A tyrosine, set among small alanines on a helix, is the most distinctive residue of this site on the YbaK/aminoacyl-tRNA synthetase-associated domain-containing protein from Candidatus Uhrbacteria. The site also takes in the target's N-terminal tail and a nearby strand.

Target sequence: MSSAPTCYEILVALLYASGCEYTLEHHEPTLTSADASRVRGVSMRTGAKAIVTKGHKTGTHYLFVMPADLKLDNAKAKAATGEGVGFAPDPFEVTGCVPGSVPPFGSLFNIKTFCDPRLSENERIHFNAGSLTDSVDMKFEDYIAIEKPILMEIGKLPTVQT

Starting design, an 87-residue minibinder: MKKKLSKKEAKRIFLEVILFLIEEIEDKELKEEGIQILKDYGVNIEELREEKKRGFKGKLPPEAKEIALKLAKVLIKLAKDYAKRKR

Here is the predicted structure of the unmutated complex.
Amino acid sequence: MSSAPTCYEILVALLYASGCEYTLEHHEPTLTSADASRVRGVSMRTGAKAIVTKGHKTGTHYLFVMPADLKLDNAKAKAATGEGVGFAPDPFEVTGCVPGSVPPFGSLFNIKTFCDPRLSENERIHFNAGSLTDSVDMKFEDYIAIEKPILMEIGKLPTVQT
Amino acid sequence: MKKKLSKKEAKRIFLEVILFLIEEIEDKELKEEGIQILKDYGVNIEELREEKKRGFKGKLPPEAKEIALKLAKVLIKLAKDYAKRKR
């Protein structure tokens, strides 16, 4: 059985090949969006949260990317994909990344990426780099140029934040 | 402690990943083109293969060959485009 690169290593390769300006930083583990914001010293809305989903009708996987202070809006996700979706039961099988560490690049996993356009309110975005201990900081416009996600509103503000 | 990944380390990871992906390609002409690109940039393929053996701990997702081919094509194209912009 041959070893293969991790999601982190593939992402590093992609960013290096792109030539864009980014930083990649190793830090203490971050388990929640709030922890990630605190560790990075930035507001939650600059975080690019990536959720791996599975279509109920087709079984197709989709990646939904949004500001980390939003949550997935199921009705908007259905409008975007044409079917109801739920959280993927095994995102590791699809991405090779542990939960919470999936970067916002569905093209790395051969799945379609939808990006909530409110993320564009941030000049720079931050996200976990395929591990809970590594983060990327890059310009939103560079992210769009590299990943070319479908821009559609798919998130909503949580009704309760406790 | 927070530590930033250096450009030298990022380049090493890139080279190891791209070689791995190129070697997963079934199309012999595309594989050879990828290897030749690395040689043209001064990469010692044998040294890189030895470093790759030590470096990777991941698992391939299902349908690994299809994914590897798509990623290798993307990375090769980006590297060619990047090299042209540096000239």

Every structure and outcome here was computed, and no binding was measured.

In the starting model, the binder's first helix lay against the target helix bearing Glu9 and Tyr16, with its fourth helix alongside. Its N-terminal loop paired with the target strand at Leu24 and His26, and the loop before the fourth helix met the target's tail. A script mutated the binder, and each variant was compared with the running best.

## Step 1: position 11

Lys11→Asn had a strongly negative predicted effect. The lysine had rested against target Tyr16, and with asparagine no reliable complex was modelled. The shorter amide may have lacked the reach and hydrocarbon surface to cover the ring.

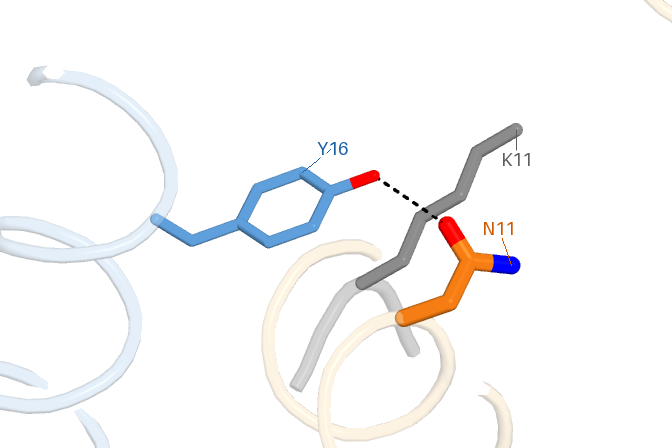
Lys11→Asn beside target Tyr16, with the old side chain in gray, the new one in orange and target residues in blue. Throughout, dashed lines are the polar contacts of just the one model drawn; the text counts only contacts that most of the models share.

## Step 2: positions 3 and 55

Lys3→Arg + Gly55→Asn came out ahead in the prediction and became the running best. Position 3 kept its backbone hydrogen bond to target His26, and position 55 still only grazed target Glu9. Binder Leu60 and Ile67 picked up target Ile10 and Asn110, respectively, while binder Val17 and Leu75 lost some packing. These shifts did not clearly explain the gain or assign it to either mutation.

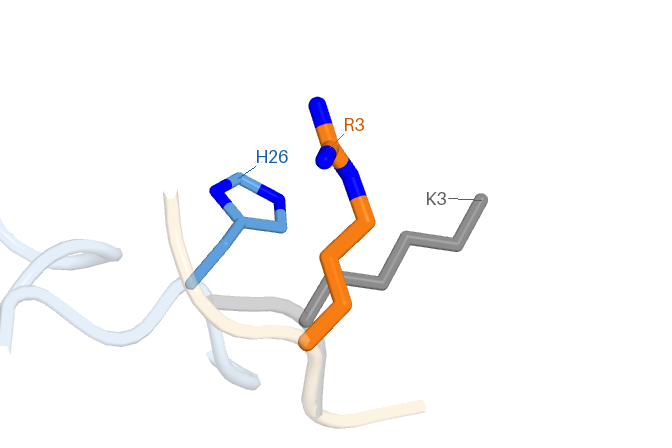
Lys3→Arg near target His26.

## Step 3: position 56

Phe56→Tyr was a much better predicted binder and was carried forward. The phenylalanine had lain across target Ser3, Ala4, Pro5 and Glu9. Tyrosine gave up Ser3, kept the others and hydrogen-bonded to Glu9. Its hydroxyl suited a spot where a carboxylate bordered nonpolar surface, and probably anchored the ring. Elsewhere, binder Tyr41 reached target Tyr16 and binder Lys70 formed a hydrogen bond with target Asn110.

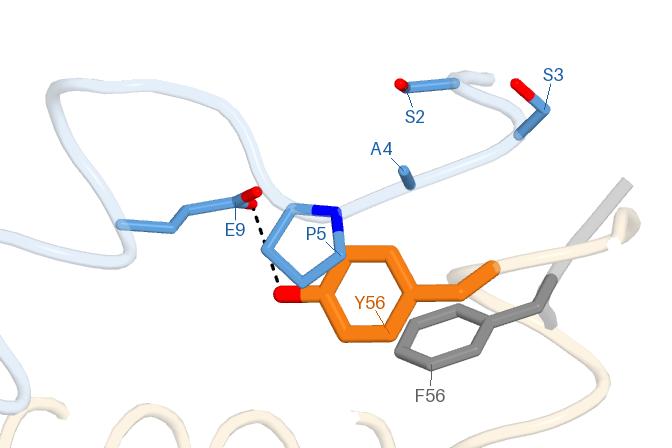
Phe56→Tyr with target Ser3, Ala4, Pro5 and Glu9, the old binder laid onto the new pose.

## Step 4: position 15

Leu15→Val was predicted to be very harmful. Neither residue made a lasting contact with the target, yet binder Tyr56 lost its packing with target Ala4 and Pro5 and its hydrogen bond to Glu9. Valine is smaller and less suited to a helix, so it may have disturbed the fold that held that loop.

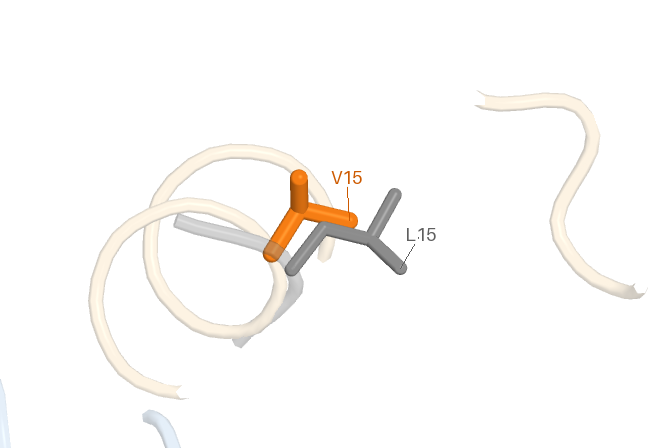
Leu15→Val, with no target residue close enough to be drawn.

## Step 5: positions 4 and 41

Lys4→Arg + Tyr41→Lys came out behind in the prediction. Position 4 moved from target Glu25 to Thr23, and Lys41 did not keep the tyrosine's contact with target Tyr16. Losing that aromatic pairing was a plausible cost, though the mutations were not separated here.

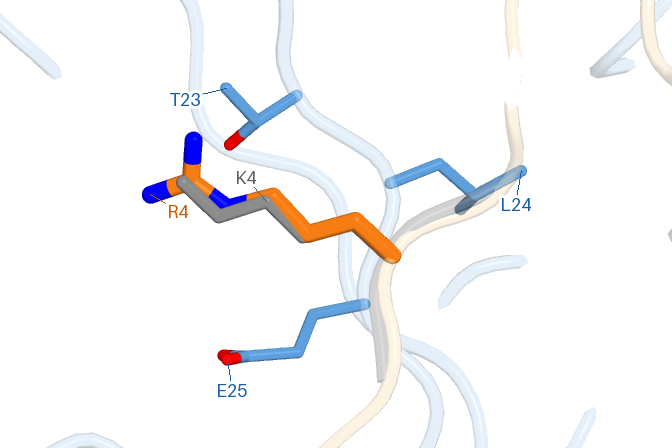
Lys4→Arg beside target Thr23, Leu24 and Glu25.

## Step 6: position 56

Tyr56→Lys gave a far poorer predicted binder. Despite its opposite charge, the lysine only brushed target Glu9, and it left Ala4 and Pro5. The binder shifted, parting its Tyr41 from target Tyr16 and its Leu75 from target Ala13 and Leu14. A flexible cation apparently could not stand in for the ring and hydroxyl.

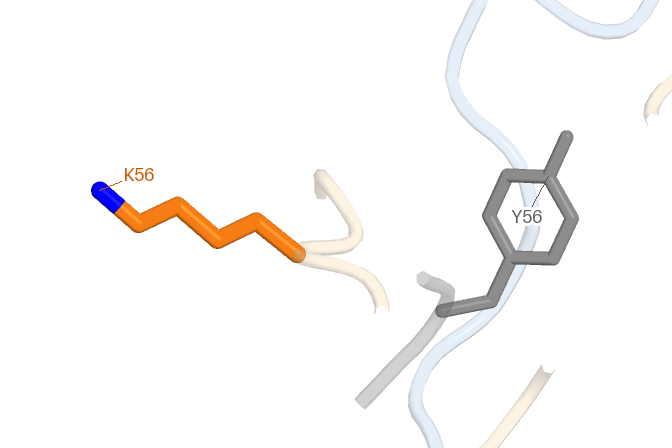
Tyr56→Lys, the old binder laid onto the new pose, with no target residue close enough to be drawn.

## Step 7: positions 14 and 17

For Phe14→Trp + Val17→Arg, the predicted effect was strongly negative, and the binder found no dependable placement. Its Phe14 had covered target Ala13, Tyr16 and Ala17, and its Val17 had met target Pro5, Glu9 and Ala13. Both replacements were larger and one was charged, so either may have crowded the closely fitted helices.

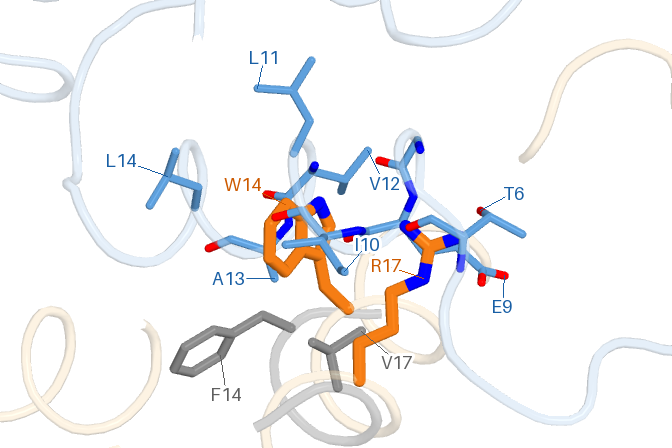
Phe14→Trp + Val17→Arg laid onto the earlier design's pose, near target Glu9, Ile10, Val12 and Ala13.

## Step 8: positions 10 and 14

Ala10→Arg + Phe14→Leu fell far behind in the prediction, again without a trustworthy complex. The alanine had sat just at the edge of target Val12, Tyr16 and Tyr22. Arginine may have been too long for that space, or leucine may have covered the target helix less well than the flat phenylalanine ring.

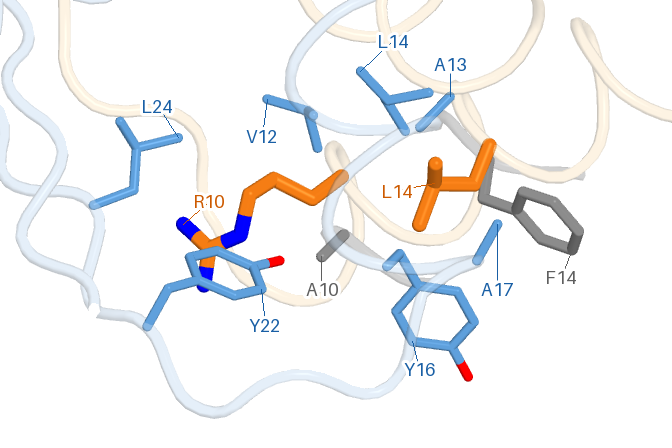
Ala10→Arg + Phe14→Leu laid onto the earlier design's pose, near target Val12, Ala13, Tyr16 and Tyr22.

## Step 9: positions 4 and 20

Lys4→Tyr + Phe20→Ser was predicted to be very harmful. The new tyrosine touched target Thr23 as well as Glu25, but the serine kept only Pro5 of the target Ala4 and Pro5 pair that phenylalanine had covered. Binder Tyr56 also lost its hydrogen bond to target Glu9. Removing a ring next to the target's tail may have loosened that whole corner, although the mutation at position 4 could have contributed.

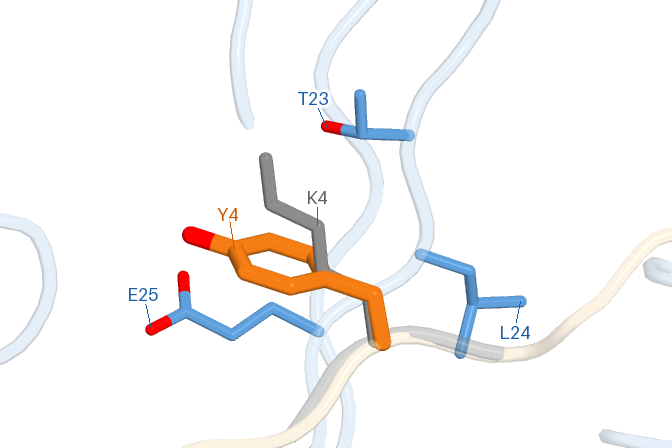
Lys4→Tyr beside target Thr23, Leu24 and Glu25.

## Step 10: position 10

Ala10→Glu was predicted to be harmless, with no real gain, and was not kept. Where alanine had hardly reached the target, glutamate lay against Val12, Tyr22 and Leu24 and hydrogen-bonded to Tyr22. Binder Leu5 lost target Val12, and that loss, or the cost of partly burying a charge, may have offset the new contacts.

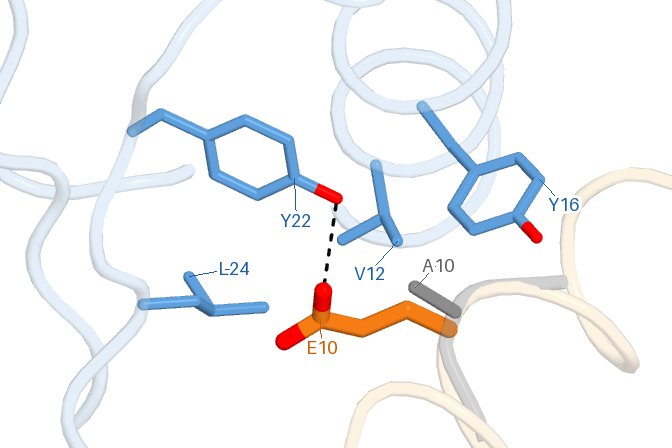
Ala10→Glu among target Val12, Tyr16, Tyr22 and Leu24.

## Step 11: position 56

Tyr56→Val had a large negative predicted effect. Valine made no persistent contact where tyrosine had held target Ala4, Pro5 and Glu9. The binder moved, and its Tyr41 left target Tyr16. A small nonpolar side chain seemed unable to span this patch.

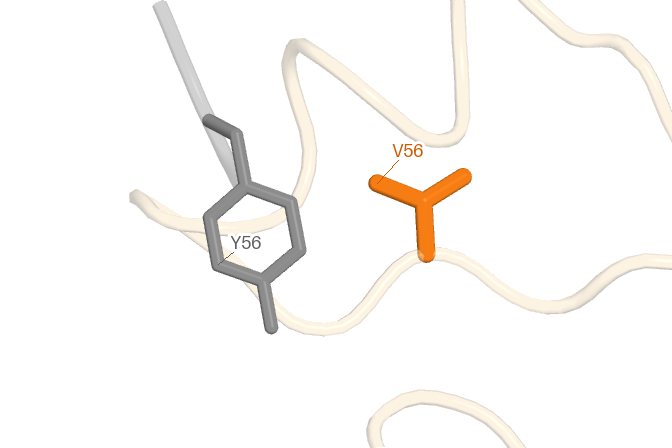
Tyr56→Val, the old binder laid onto the new pose, with no target residue close enough to be drawn.

## Step 12: positions 20 and 57

Phe20→Gln + Lys57→Gln was a much poorer predicted binder, with no well-defined arrangement on the target. Binder Lys57 had bonded to target Ser2 through its backbone, which glutamine could also offer. The loss of the Phe20 ring from target Ala4 and Pro5 was therefore the likelier cause, consistent with step 9, though neither step isolated it.

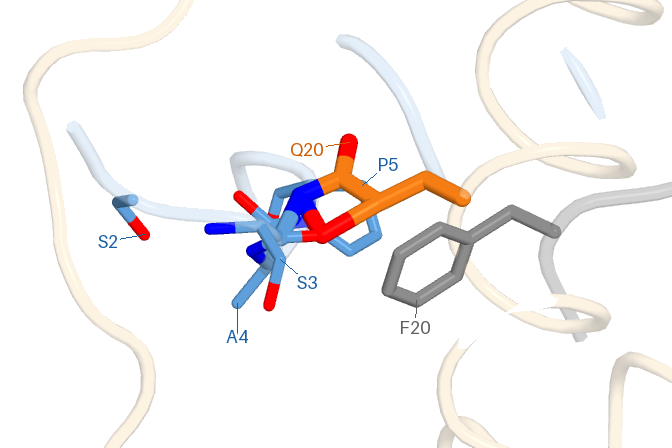
Phe20→Gln near target Ser2, Ser3, Ala4 and Pro5.

## Step 13: positions 47 and 56

Glu47→Asp + Tyr56→Phe came out far behind in the prediction. Position 47 stayed clear of the target in both forms. Phenylalanine still lay across target Ala4, Pro5 and Glu9 and made a backbone hydrogen bond to Ser3, but had no hydroxyl for Glu9. Binder Tyr41 lost target Tyr16. This largely reversed step 3, pointing to position 56.

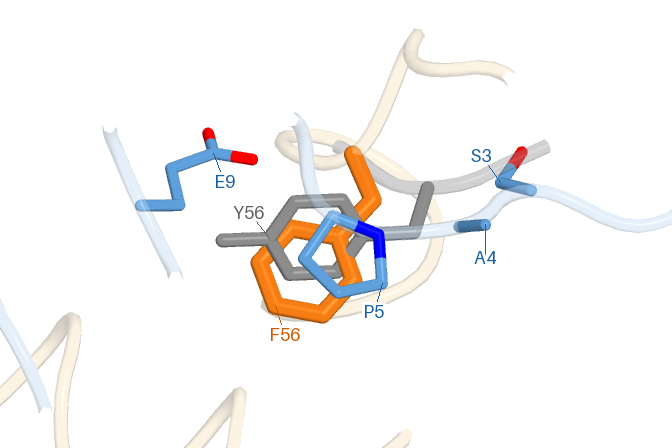
Tyr56→Phe with target Ser3, Ala4, Pro5 and Glu9, the old binder laid onto the new pose.

## Step 14: positions 3 and 56

Arg3→Glu + Tyr56→Phe was predicted to be very harmful. The backbone bond from position 3 to target His26 survived the charge reversal, whereas the hydrogen bond from position 56 to target Glu9 disappeared. The missing hydroxyl was again the likely explanation, leaving the effect of Glu3 unresolved.

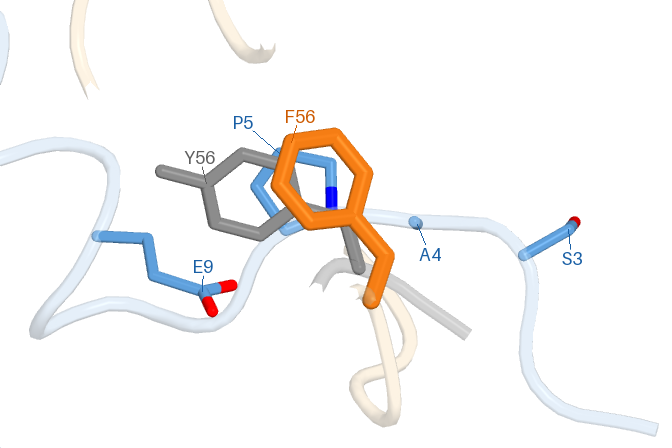
Tyr56→Phe near target Ser3, Ala4, Pro5 and Glu9, the old binder laid onto the new pose.

## Step 15: positions 4 and 71

Lys4→Arg + Leu71→Gln had a positive predicted effect and became the running best. Arginine lay along target Thr23 and Glu25 and formed a salt bridge with Glu25. Glutamine kept the leucine's contacts with target Ile10 and Leu108, and its amide suited the edge of that nonpolar patch, hydrogen-bonding to the Leu108 backbone. Binder Glu66 replaced Lys70 as hydrogen-bond partner of target Asn110, and binder Leu78 reached target Ile146. Neither mutation could be credited alone.

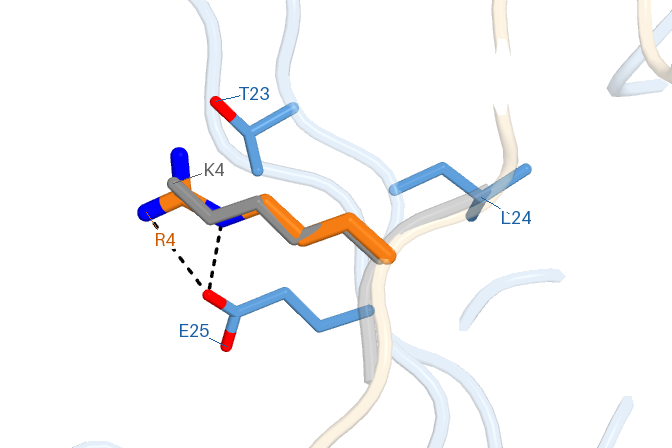
Lys4→Arg next to target Thr23, Leu24 and Glu25.

## Step 16: position 4

Arg4→Met left the prediction about level, so arginine stayed. Methionine kept the contacts with target Thr23 and Glu25, while binder Lys2 took over the salt bridge to Glu25. Position 4 apparently needed no charge of its own when a neighbour could supply one.

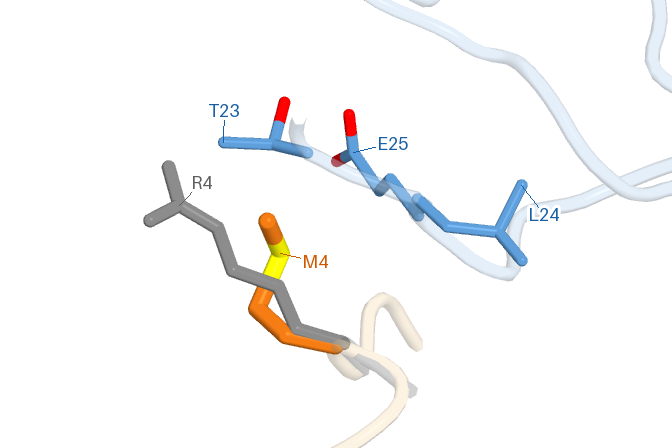
Arg4→Met beside target Thr23, Leu24 and Glu25.

## Step 17: position 70

Lys70→Leu was predicted to be harmless but no better, and was not carried forward. Leucine rested against target Asn110 as lysine had, suggesting that hydrocarbon contact was enough here. Binder Glu66 lost its hydrogen bond to that asparagine, and binder Gln71 its packing with target Leu108, at no evident cost.

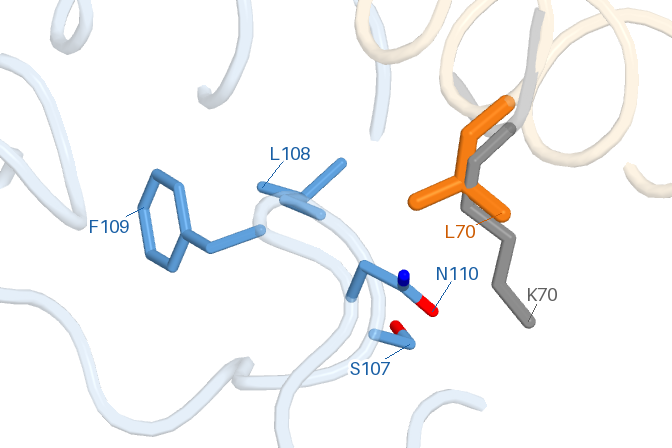
Lys70→Leu near target Ser107, Leu108, Phe109 and Asn110.

## What the target wants

The best design came from step 15 and carried Lys3→Arg + Lys4→Arg + Gly55→Asn + Phe56→Tyr + Leu71→Gln. It was a far better predicted binder than the start, with a confidently modelled interface.

Final sequence: MKRRLSKKEAKRIFLEVILFLIEEIEDKELKEEGIQILKDYGVNIEELREEKKRNYKGKLPPEAKEIALKQAKVLIKLAKDYAKRKR

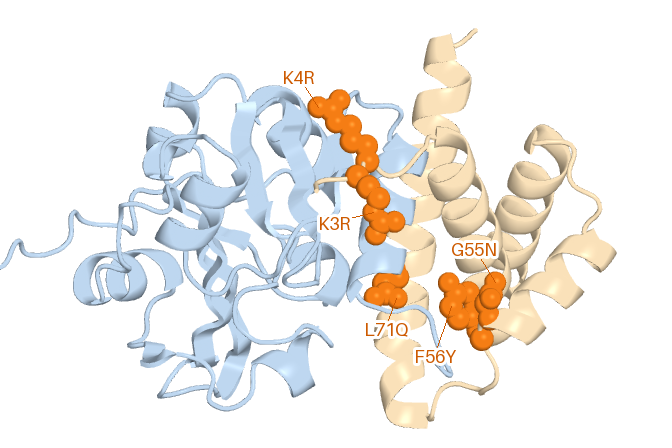
The whole final complex, with the target in pale blue, the binder in pale orange and the side chains that differ from the start as orange spheres.

Most clearly, the predictions favored tyrosine at binder position 56, with its ring on target Ala4 and Pro5 and its hydroxyl at Glu9. On the binder's first helix they favored the long Lys11 against target Tyr16, and nonpolar Phe14, Val17 and Phe20 along the target's helix and tail. The evidence for those three, and for binder Tyr41 beside target Tyr16, came only from paired mutations.

Around this core, the best model paired the binder's backbone with target Leu24 and His26, offered a positive charge to target Glu25, and placed binder Gln71 by the backbone of target Leu108. Binder positions 4, 10 and 70 each accepted a change in chemistry, and extra contacts did not always bring a gain.

The predictions argued against phenylalanine, lysine or valine at binder position 56, asparagine at 11 and, less certainly, added bulk at 14 and 17 or small or polar residues at 20. They also favored keeping binder Leu15, which made no steady contact with the target but appeared to support the residues that did.